Engineer: The target is a helix-turn-helix domain-containing protein from Alicyclobacillus: MYTNMLSVHEVAKILRLPVVTVYELVRKNCLPANRLDQRILISKYDLSVWLQGQNNGQYTGVLPQAPRRFAK

The starting antibody Fv, numbered sequentially along each chain, is: VH: EVQLVESGGGLVQPGGSLRLSCAASGFTLGFYDMHWVRQAPGKGLEWVASILNLLDDTYYADSVKGRFTISADTSKNTAYLQMNSLRAEDTAVYYCAREYVKRGLGPALDYWGQGTLVTVSS VL: DIQMTQSPSSLSASVGDRVTITCRASQSISNRLAWYQQKPGKAPKLLIYSATTLQSGVPSRFSGSRSGTDFTLTISSLQPEDFATYYCQQLRKLPFTFGQGTKVEIK

Structure prediction before any mutation:
């Protein structure tokens, strides 16, 4: 497991989307991904960029969660 | 109106510590990735640290890893940079900047604070 | 790490001149390239993002272009307020590196 990289399954869990939907986002170049060791991996930064694009009112049929509040 | 105001800079001896603050107004800080970028006197811009607020994750330049900590307090709408074990080469103006992302386009740092000077000198 | 090689380091120009500044990325960064203007004693200001998109409020004499990993900022007719230092930055992947800057001076 690469520390700053997520599998398609992990991304699907974070976004609360079907795995096939995340795969389609990758296939359509909506969510940049890397092939590493014959796996598709998504950087946490690229996921953050995608989420921010959705949150800024540029919805494409997928609604991300509201940002979590953090106790600090 | 979006504003970022840095504070907490000053003169410090090598090995010392400072905490910088970046007070945000006009937007909710917890929805944006935030960055610290520094500029040594007469030199160019250098990325220092990022906080990915939506993913609760942090990243650092190799030159500051283990010494600097970026954080955010969403209740105060403020980001922070804790700087420990300061060195002469950390002398710079420190800017905080907001990352903005529009769907289908690339990210950029669309708003910057005025900067706060950190001088590390014996 | 992705190196951003910016050229020239400085240039002298007159009001009305066409000015071209280039950045080359050491690997593909897609369109994740921003251009900033910085005047002495001031914070950087965003000019261009996504390689070619003009930021709101930035004069139309500024434009950005991309050819592969080569990126260009063009000022079509230099104005007195454009004498400044210009930086490119890649935002494709960490660390988010800047070019070394280009100082545009009055001739």
């Amino acid at each position: 497991m690469y520390t700053n990289m997520l599998s398609v399954h992990e991304v699907a869990k974070i976004l609360r989307l079907p795995v096939v939907t995340v795969y389609e986002l990758v296939r359509k170049n909506c969510l940049p991904a890397n092939r590493l060791d014959q796996r598709i991996l998504i950087s946490k930064y690229d996921l953050s960029v995608w989420l921010q694009g959705q949150n800024n009112g540029q919805y494409t049929g997928v609604l991300p969660q509201a940002p979590r509040r953090f106790a600090k | 109106e979006v504003q970022l105001v840095e504070s907490g800079g000053g003169l410090v001896q090598p090995g010392g510590s400072l905490r910088l603050s970046c007070a945000a107004s006009g937007f909710t800080l917890g929805f944006y990735d935030m960055h610290w970028v520094r500029q040594a006197p007469g030199k160019g811009l250098e990325w220092v640290a990022s906080i990915l607020n939506l993913l609760d994750d942090t990243y650092y330049a190799d030159s500051v890893k283990g010494r600097f900590t970026i954080s955010a307090d969403t209740s105060k709408n403020t980001a922070y940079l804790q700087m420990n074990s300061l060195r002469a080469e950390d002398t710079a103006v420190y800017y905080c900047a907001r990352e903005y992302v529009k769907r289908g386009l690339g990210p950029a740092l669309d708003y910057w604070g005025q900067g706060t000077l950190v001088t590390v000198s014996s | 790490d992705i190196q951003m090689t910016q050229s020239p380091s400085s240039l002298s120009a007159s009001v009305g001149d066409r000015v071209t500044i280039t950045c080359r990325a050491s690997q593909s960064i897609s369109n994740r390239l921003a251009w900033y203007q910085q005047k002495p004693g001031k914070a950087p200001k965003l000019l261009i993002y996504s390689a070619t998109t003009l930021q709101s409020g930035v004069p139309s004499r500024f434009s950005g272009s991309r050819s592969g990993t080569d990126f260009t900022l063009t000022i079509s007719s230099l104005q007195p307020e454009d004498f400044a230092t210009y930086y490119c930055q890649q935002l494709r992947k960490l660390p988010f590196t800047f070019g070394q800057g280009t100082k545009v001076e009055i001739k």

Analyst: All structures and binding outcomes here are computed predictions, not measurements.

Engineer: What happens with heavy-chain Y32R+L54E+L55Y?

Analyst: Predicted binding is greatly reduced. Originally, heavy-chain Y32 grazes target Q52 and N56, L54 rests on L51 and Q52, and L55 nestles among K44, L47, S48 and L51. The variant cannot be placed reliably, but charge and bulk may suit that leucine patch poorly. The starting design remains the reference.

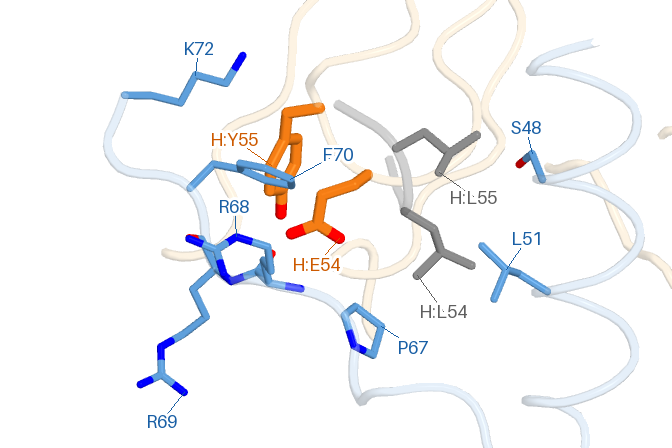
Heavy-chain L54E+L55Y overlaid on the reference pose near target S48, L51 and F70, with old side chains gray, new ones orange and target residues blue. Dashes in these pictures mark polar contacts in a single prediction; only those that persist from model to model count as bonds in the text.

Engineer: And heavy-chain L52Y+L54E+Y100L?

Analyst: This is predicted to bind much worse. Besides altering heavy-chain L54, it replaces L52, which meets target Y45 and S48, and Y100, which meets N56. With no dependable pose, the new contacts are unknown.

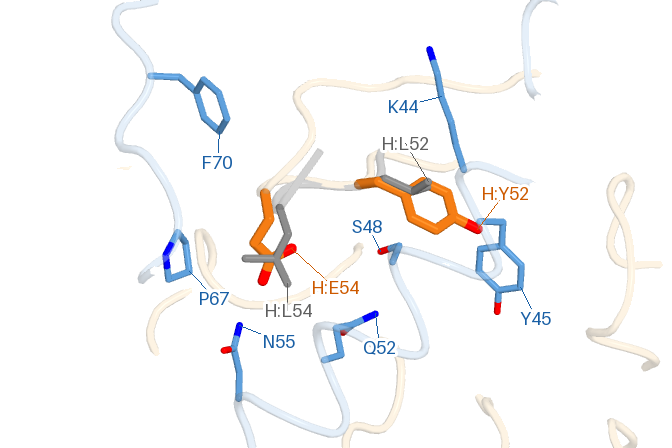
Heavy-chain L52Y+L54E on the reference pose, near target Y45, S48 and Q52.

Engineer: What about heavy-chain G30D+L54N+P107I?

Analyst: The modelled interface deteriorates sharply, leaving the pose uncertain. Heavy-chain G30 has no stable partner, while L54 and P107 cover target L51 and V49. Polar asparagine may weaken that cover, and losing proline may loosen CDR-H3.

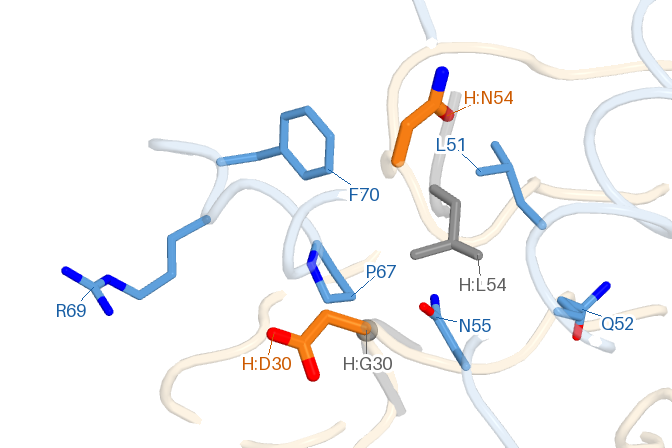
Heavy-chain G30D+L54N on the reference pose, near target L51 and Q52.

Engineer: How does heavy-chain Y32F+N53D+E99K fare?

Analyst: It is predicted to be very harmful. Heavy-chain Y32 and N53 make little contact, but E99 hydrogen-bonds to target Y45. Lysine cannot accept that bond, a plausible cause, although the variant has no trustworthy pose.

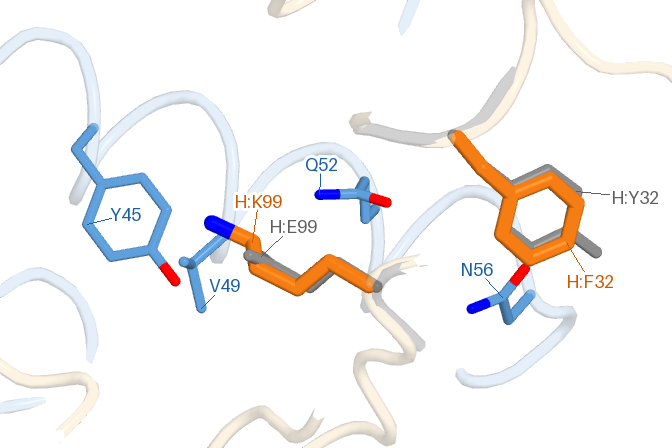
Heavy-chain Y32F+E99K on the reference pose, near target Y45, Q52 and N56.

Engineer: Next is heavy-chain Y32N+L54P with light-chain R32Y.

Analyst: Predicted binding falls steeply, and no clear pose emerges. Tyrosine cannot keep light-chain R32's salt bridge to target D46, and proline may distort CDR-H2 beside target L51. This step cannot separate the effects.

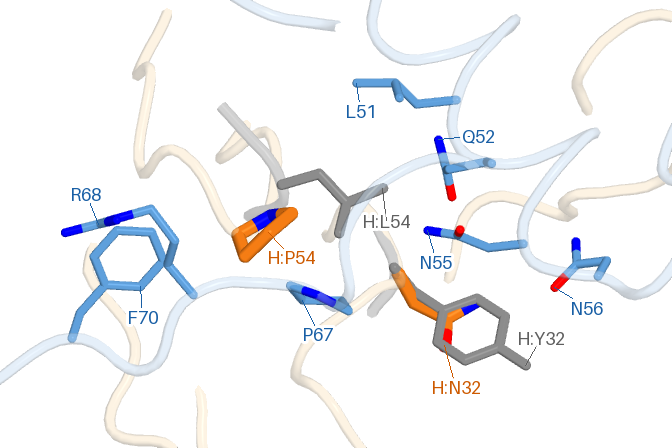
Heavy-chain Y32N+L54P on the reference pose, near target L51, Q52 and N56.

Engineer: And heavy-chain L54T+L55Y with light-chain L91Y?

Analyst: It is predicted to bind far worse, with no reliable placement. Both heavy-chain leucines facing target L51 are replaced, and light-chain L91, which brushes target Y45, grows larger. Lost hydrophobic fit or crowding could be responsible.

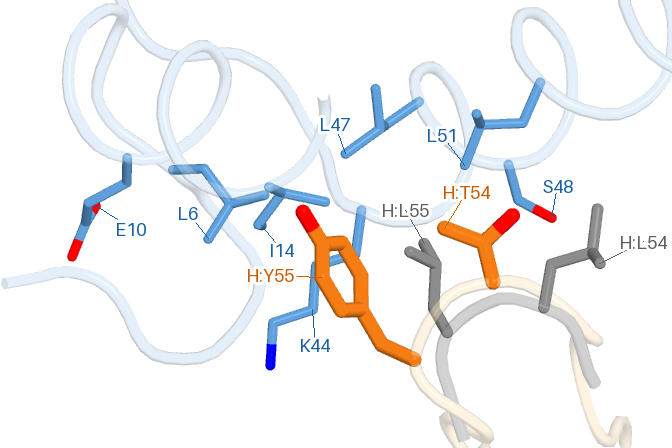
Heavy-chain L54T+L55Y on the reference pose, near target K44, L47, S48 and L51.

Engineer: What does heavy-chain E99W do alone?

Analyst: The modelled interface deteriorates severely. The glutamate lies against target Y45 and hydrogen-bonds to it, whereas tryptophan yields no convincing pose. Together with the lysine variant, this suggests a need for a modestly sized hydrogen-bond acceptor.

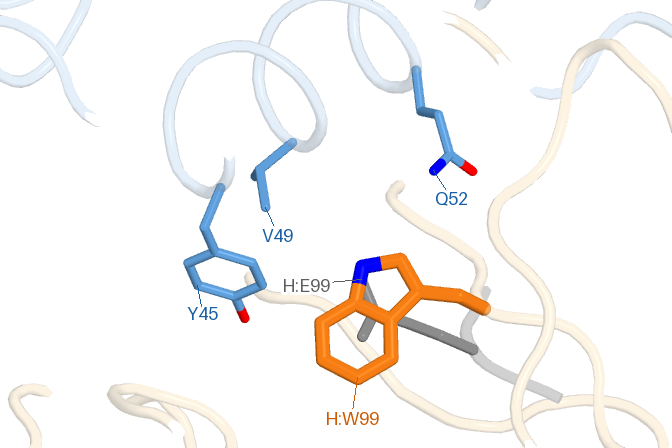
Heavy-chain E99W beside target Y45, V49 and Q52.

Engineer: What about heavy-chain F31N?

Analyst: Predicted binding is improved. Phenylalanine only skims target Q52, while asparagine settles against P67, and heavy-chain L54 gains a backbone-to-backbone hydrogen bond with target F70. The smaller side chain may let that target loop approach. This becomes the reference.

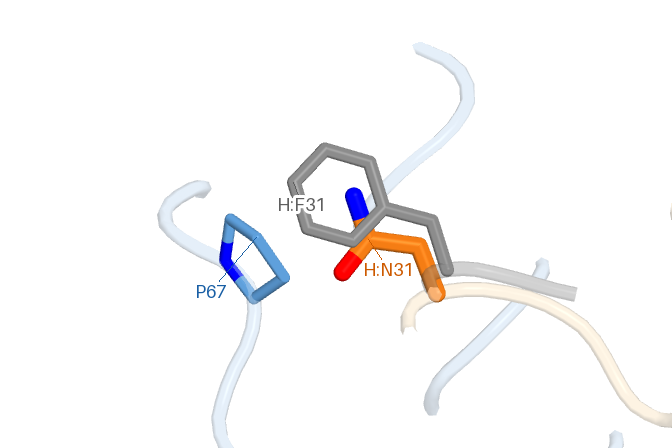
Heavy-chain F31N beside target P67.

Engineer: Then heavy-chain Y32H+A108K with light-chain L91D?

Analyst: The modelled interface improves, and all three changes join the reference. Their own contacts do not explain why: heavy-chain residue 32 still grazes target Q52 and N56, residue 108 still lacks a steady partner, and light-chain residue 91 still brushes Y45. Elsewhere, heavy-chain L52 gains target K44, E99 gains packing with Q52, and R103 trades T60 for G57. Light-chain R32 loses its salt bridge to target D46 and its packing with V49, so those appear dispensable here.

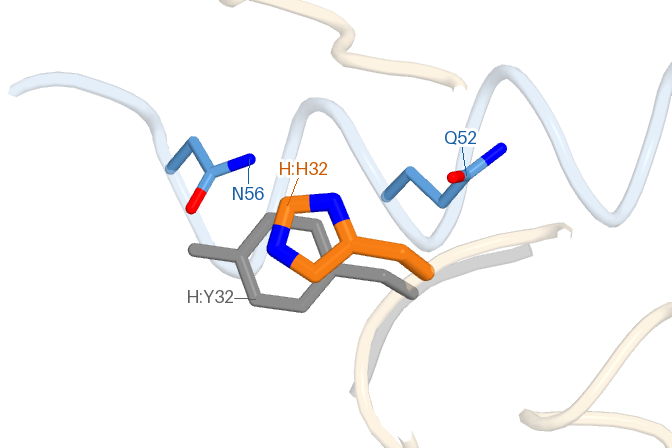
Heavy-chain Y32H beside target Q52 and N56.

Engineer: How does heavy-chain L54I compare?

Analyst: It is predicted to bind worse. Leucine reaches target L51 and Q52, but isoleucine keeps only L51. Heavy-chain E99 also loses its packing with Q52, although light-chain D91 gains a backbone hydrogen bond to target Y45. The two side chains are similarly hydrophobic, so the position of the branch probably matters.

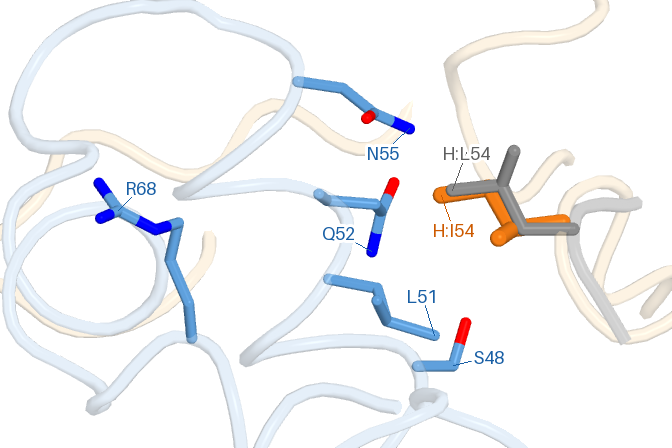
Heavy-chain L54I beside target L51 and Q52.

Engineer: And heavy-chain N31S+D33Q+L54Y?

Analyst: Predicted binding is reduced. The tyrosine adds contact with target N55 and A66, hydrogen-bonding to N55, while the serine stays peripheral. Glutamine keeps heavy-chain D33's hydrogen bond to target S48 but not its bonding to Q52. The pose shifts, and heavy-chain L52 leaves target K44, L55 leaves L51, and E99 loses its bond to Y45. New light-chain hydrogen bonds to Y45 apparently do not compensate.

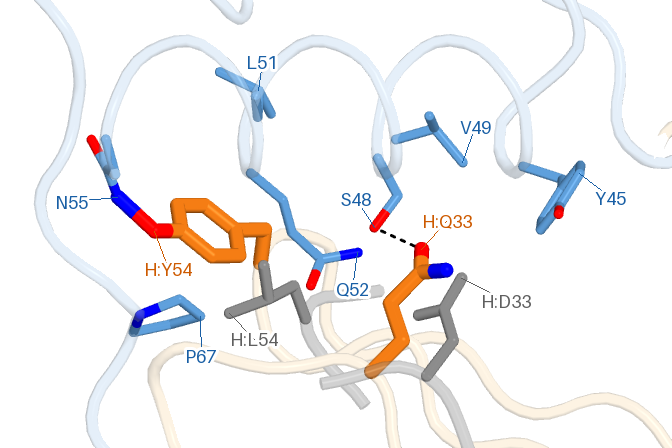
Heavy-chain D33Q+L54Y beside target S48, L51, Q52 and N55.

Engineer: What happens with heavy-chain V101I?

Analyst: Predicted binding is essentially unchanged. Isoleucine covers target V49, Q52 and G53 as valine does, which may be what counts. The backbone hydrogen bond to target N56 disappears, as does some packing by heavy-chain E99 and R103, at no evident cost. The reference keeps valine.

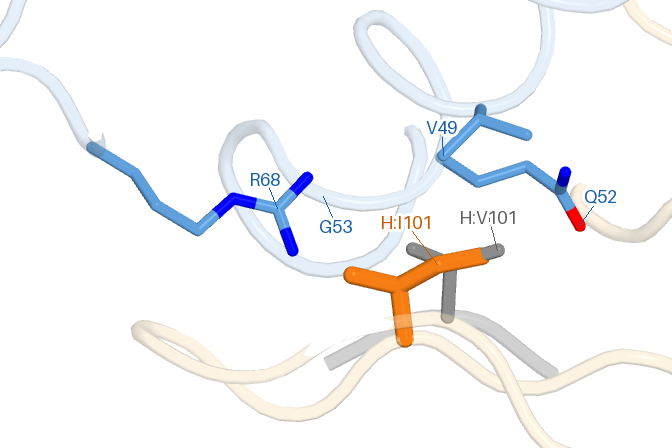
Heavy-chain V101I beside target V49, Q52 and G53.

Engineer: And with heavy-chain N53G?

Analyst: That change is predicted to be harmful. Either residue only skirts target R69, but heavy-chain D33 and E99 each lose a hydrogen bond to target Q52, despite gains elsewhere. Glycine's flexibility may unsettle CDR-H2 and its neighbours.

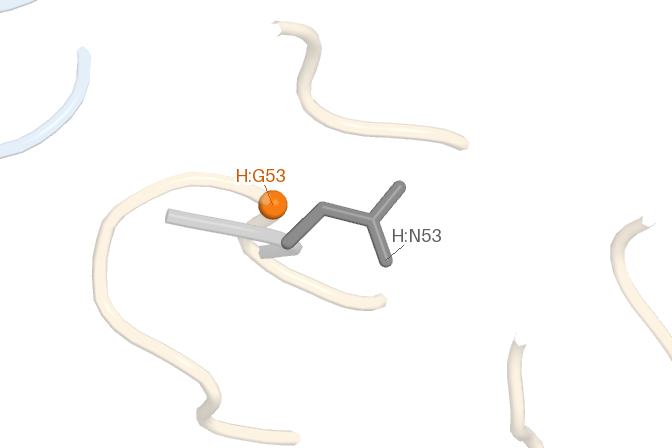
Heavy-chain N53G, with no target residue near enough to draw.

Engineer: What does heavy-chain L52V do?

Analyst: The modelled interface deteriorates. Leucine spans target K44, Y45 and S48, while the shorter valine reaches only Y45. The antibody shifts, giving heavy-chain D57 and Y59 new hydrogen bonds but pulling D33 off target Q52. Leucine's length seems to hold the alignment.

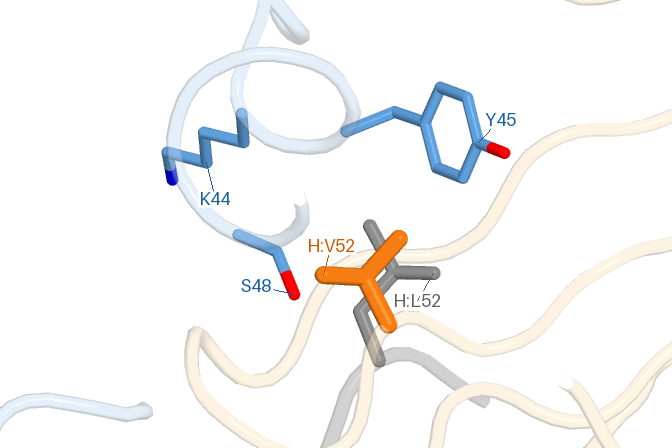
Heavy-chain L52V beside target K44, Y45 and S48.

Engineer: Next is heavy-chain L55W with light-chain R32Q+L94V.

Analyst: This is predicted to bind much worse, and its pose is unresolved. In the reference, light-chain R32 is marginal and L94 leans on target Y45. Tryptophan may be too large for the leucine's place by target L47 and L51, though the step does not isolate it.

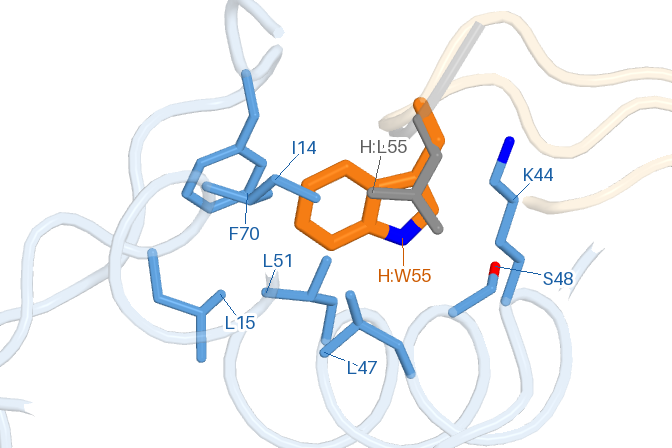
Heavy-chain L55W on the reference pose, near target K44, L47, S48 and L51.

Engineer: How about heavy-chain N53Y+L55Y with light-chain L94F?

Analyst: Predicted binding is greatly reduced. Light-chain residue 94 keeps target Y45, but CDR-H2 rearranges its contacts. Heavy-chain Y55 abandons the helix for target P67, L54 moves from Q52 to L47 and S48, and Y53 meets L51 and hydrogen-bonds to N55. Every variant with an aromatic at heavy-chain 55 fares badly, suggesting a size limit, although each carries other changes.

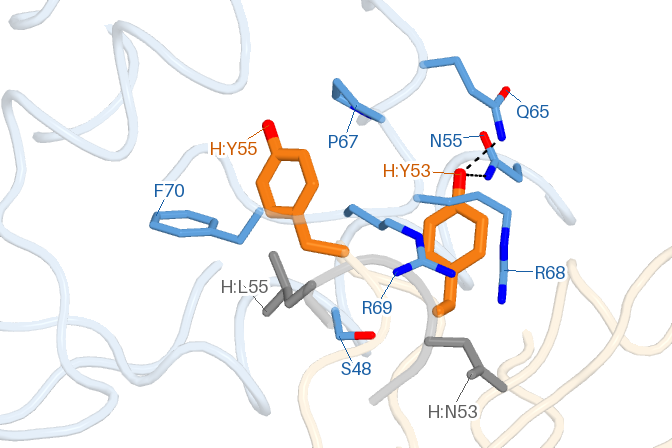
Heavy-chain N53Y+L55Y beside target S48, N55 and P67.

Engineer: And heavy-chain D56Y+D57V with light-chain R92L?

Analyst: The combination is predicted to be very harmful. The reference has salt bridges from heavy-chain D56 to target R69, heavy-chain D57 to K44, and light-chain R92 to D46. Neutral replacements cannot form them, which may explain why no credible pose appears.

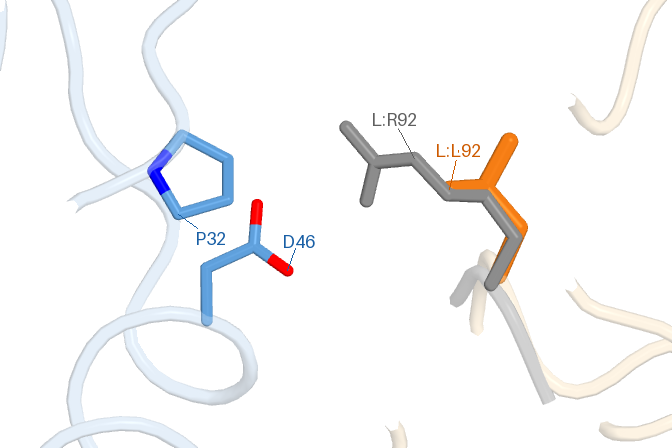
Light-chain R92L on the reference pose, near target P32 and D46.

Engineer: Which design comes out best overall?

Analyst: The one carrying heavy-chain F31N+Y32H+A108K and light-chain L91D. It has a confidently modelled interface and is predicted to bind far better than the start: VH: EVQLVESGGGLVQPGGSLRLSCAASGFTLGNHDMHWVRQAPGKGLEWVASILNLLDDTYYADSVKGRFTISADTSKNTAYLQMNSLRAEDTAVYYCAREYVKRGLGPKLDYWGQGTLVTVSS VL: DIQMTQSPSSLSASVGDRVTITCRASQSISNRLAWYQQKPGKAPKLLIYSATTLQSGVPSRFSGSRSGTDFTLTISSLQPEDFATYYCQQDRKLPFTFGQGTKVEIK

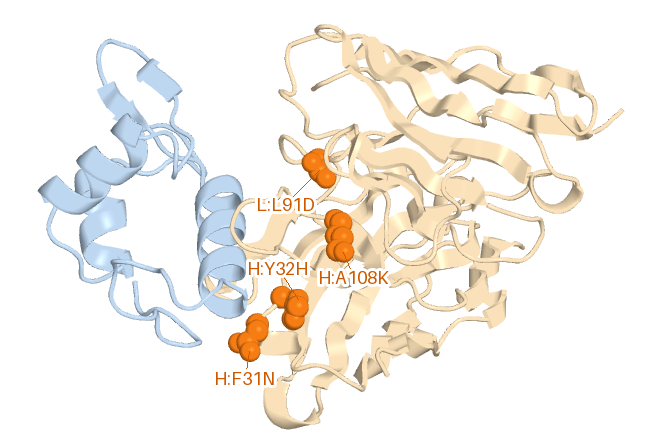
The final complex, with the target pale blue, the antibody pale orange and the changed side chains as orange spheres.

Engineer: So what does this target want from a binder?

Analyst: The predictions favor a close fit along the target helix from K44 to N56. Heavy-chain 52, 54 and 55 do best as leucines, and even valine at 52 or isoleucine at 54 falls short. Heavy-chain D33 and E99 supply hydrogen-bond acceptors for target S48, Q52 and Y45, while heavy-chain 101 takes valine or isoleucine. Light-chain L94 and F96 give target Y45 hydrophobic cover, and heavy-chain D56 and D57 and light-chain R92 match the surrounding charges.

The predictions disfavor glycine at heavy-chain 53, tryptophan at 99, probably aromatics at 55, and removing those charge pairs together. The gains come from the edge of the interface: a small polar residue at heavy-chain 31 and, as a group, heavy-chain H32 and K108 with light-chain D91.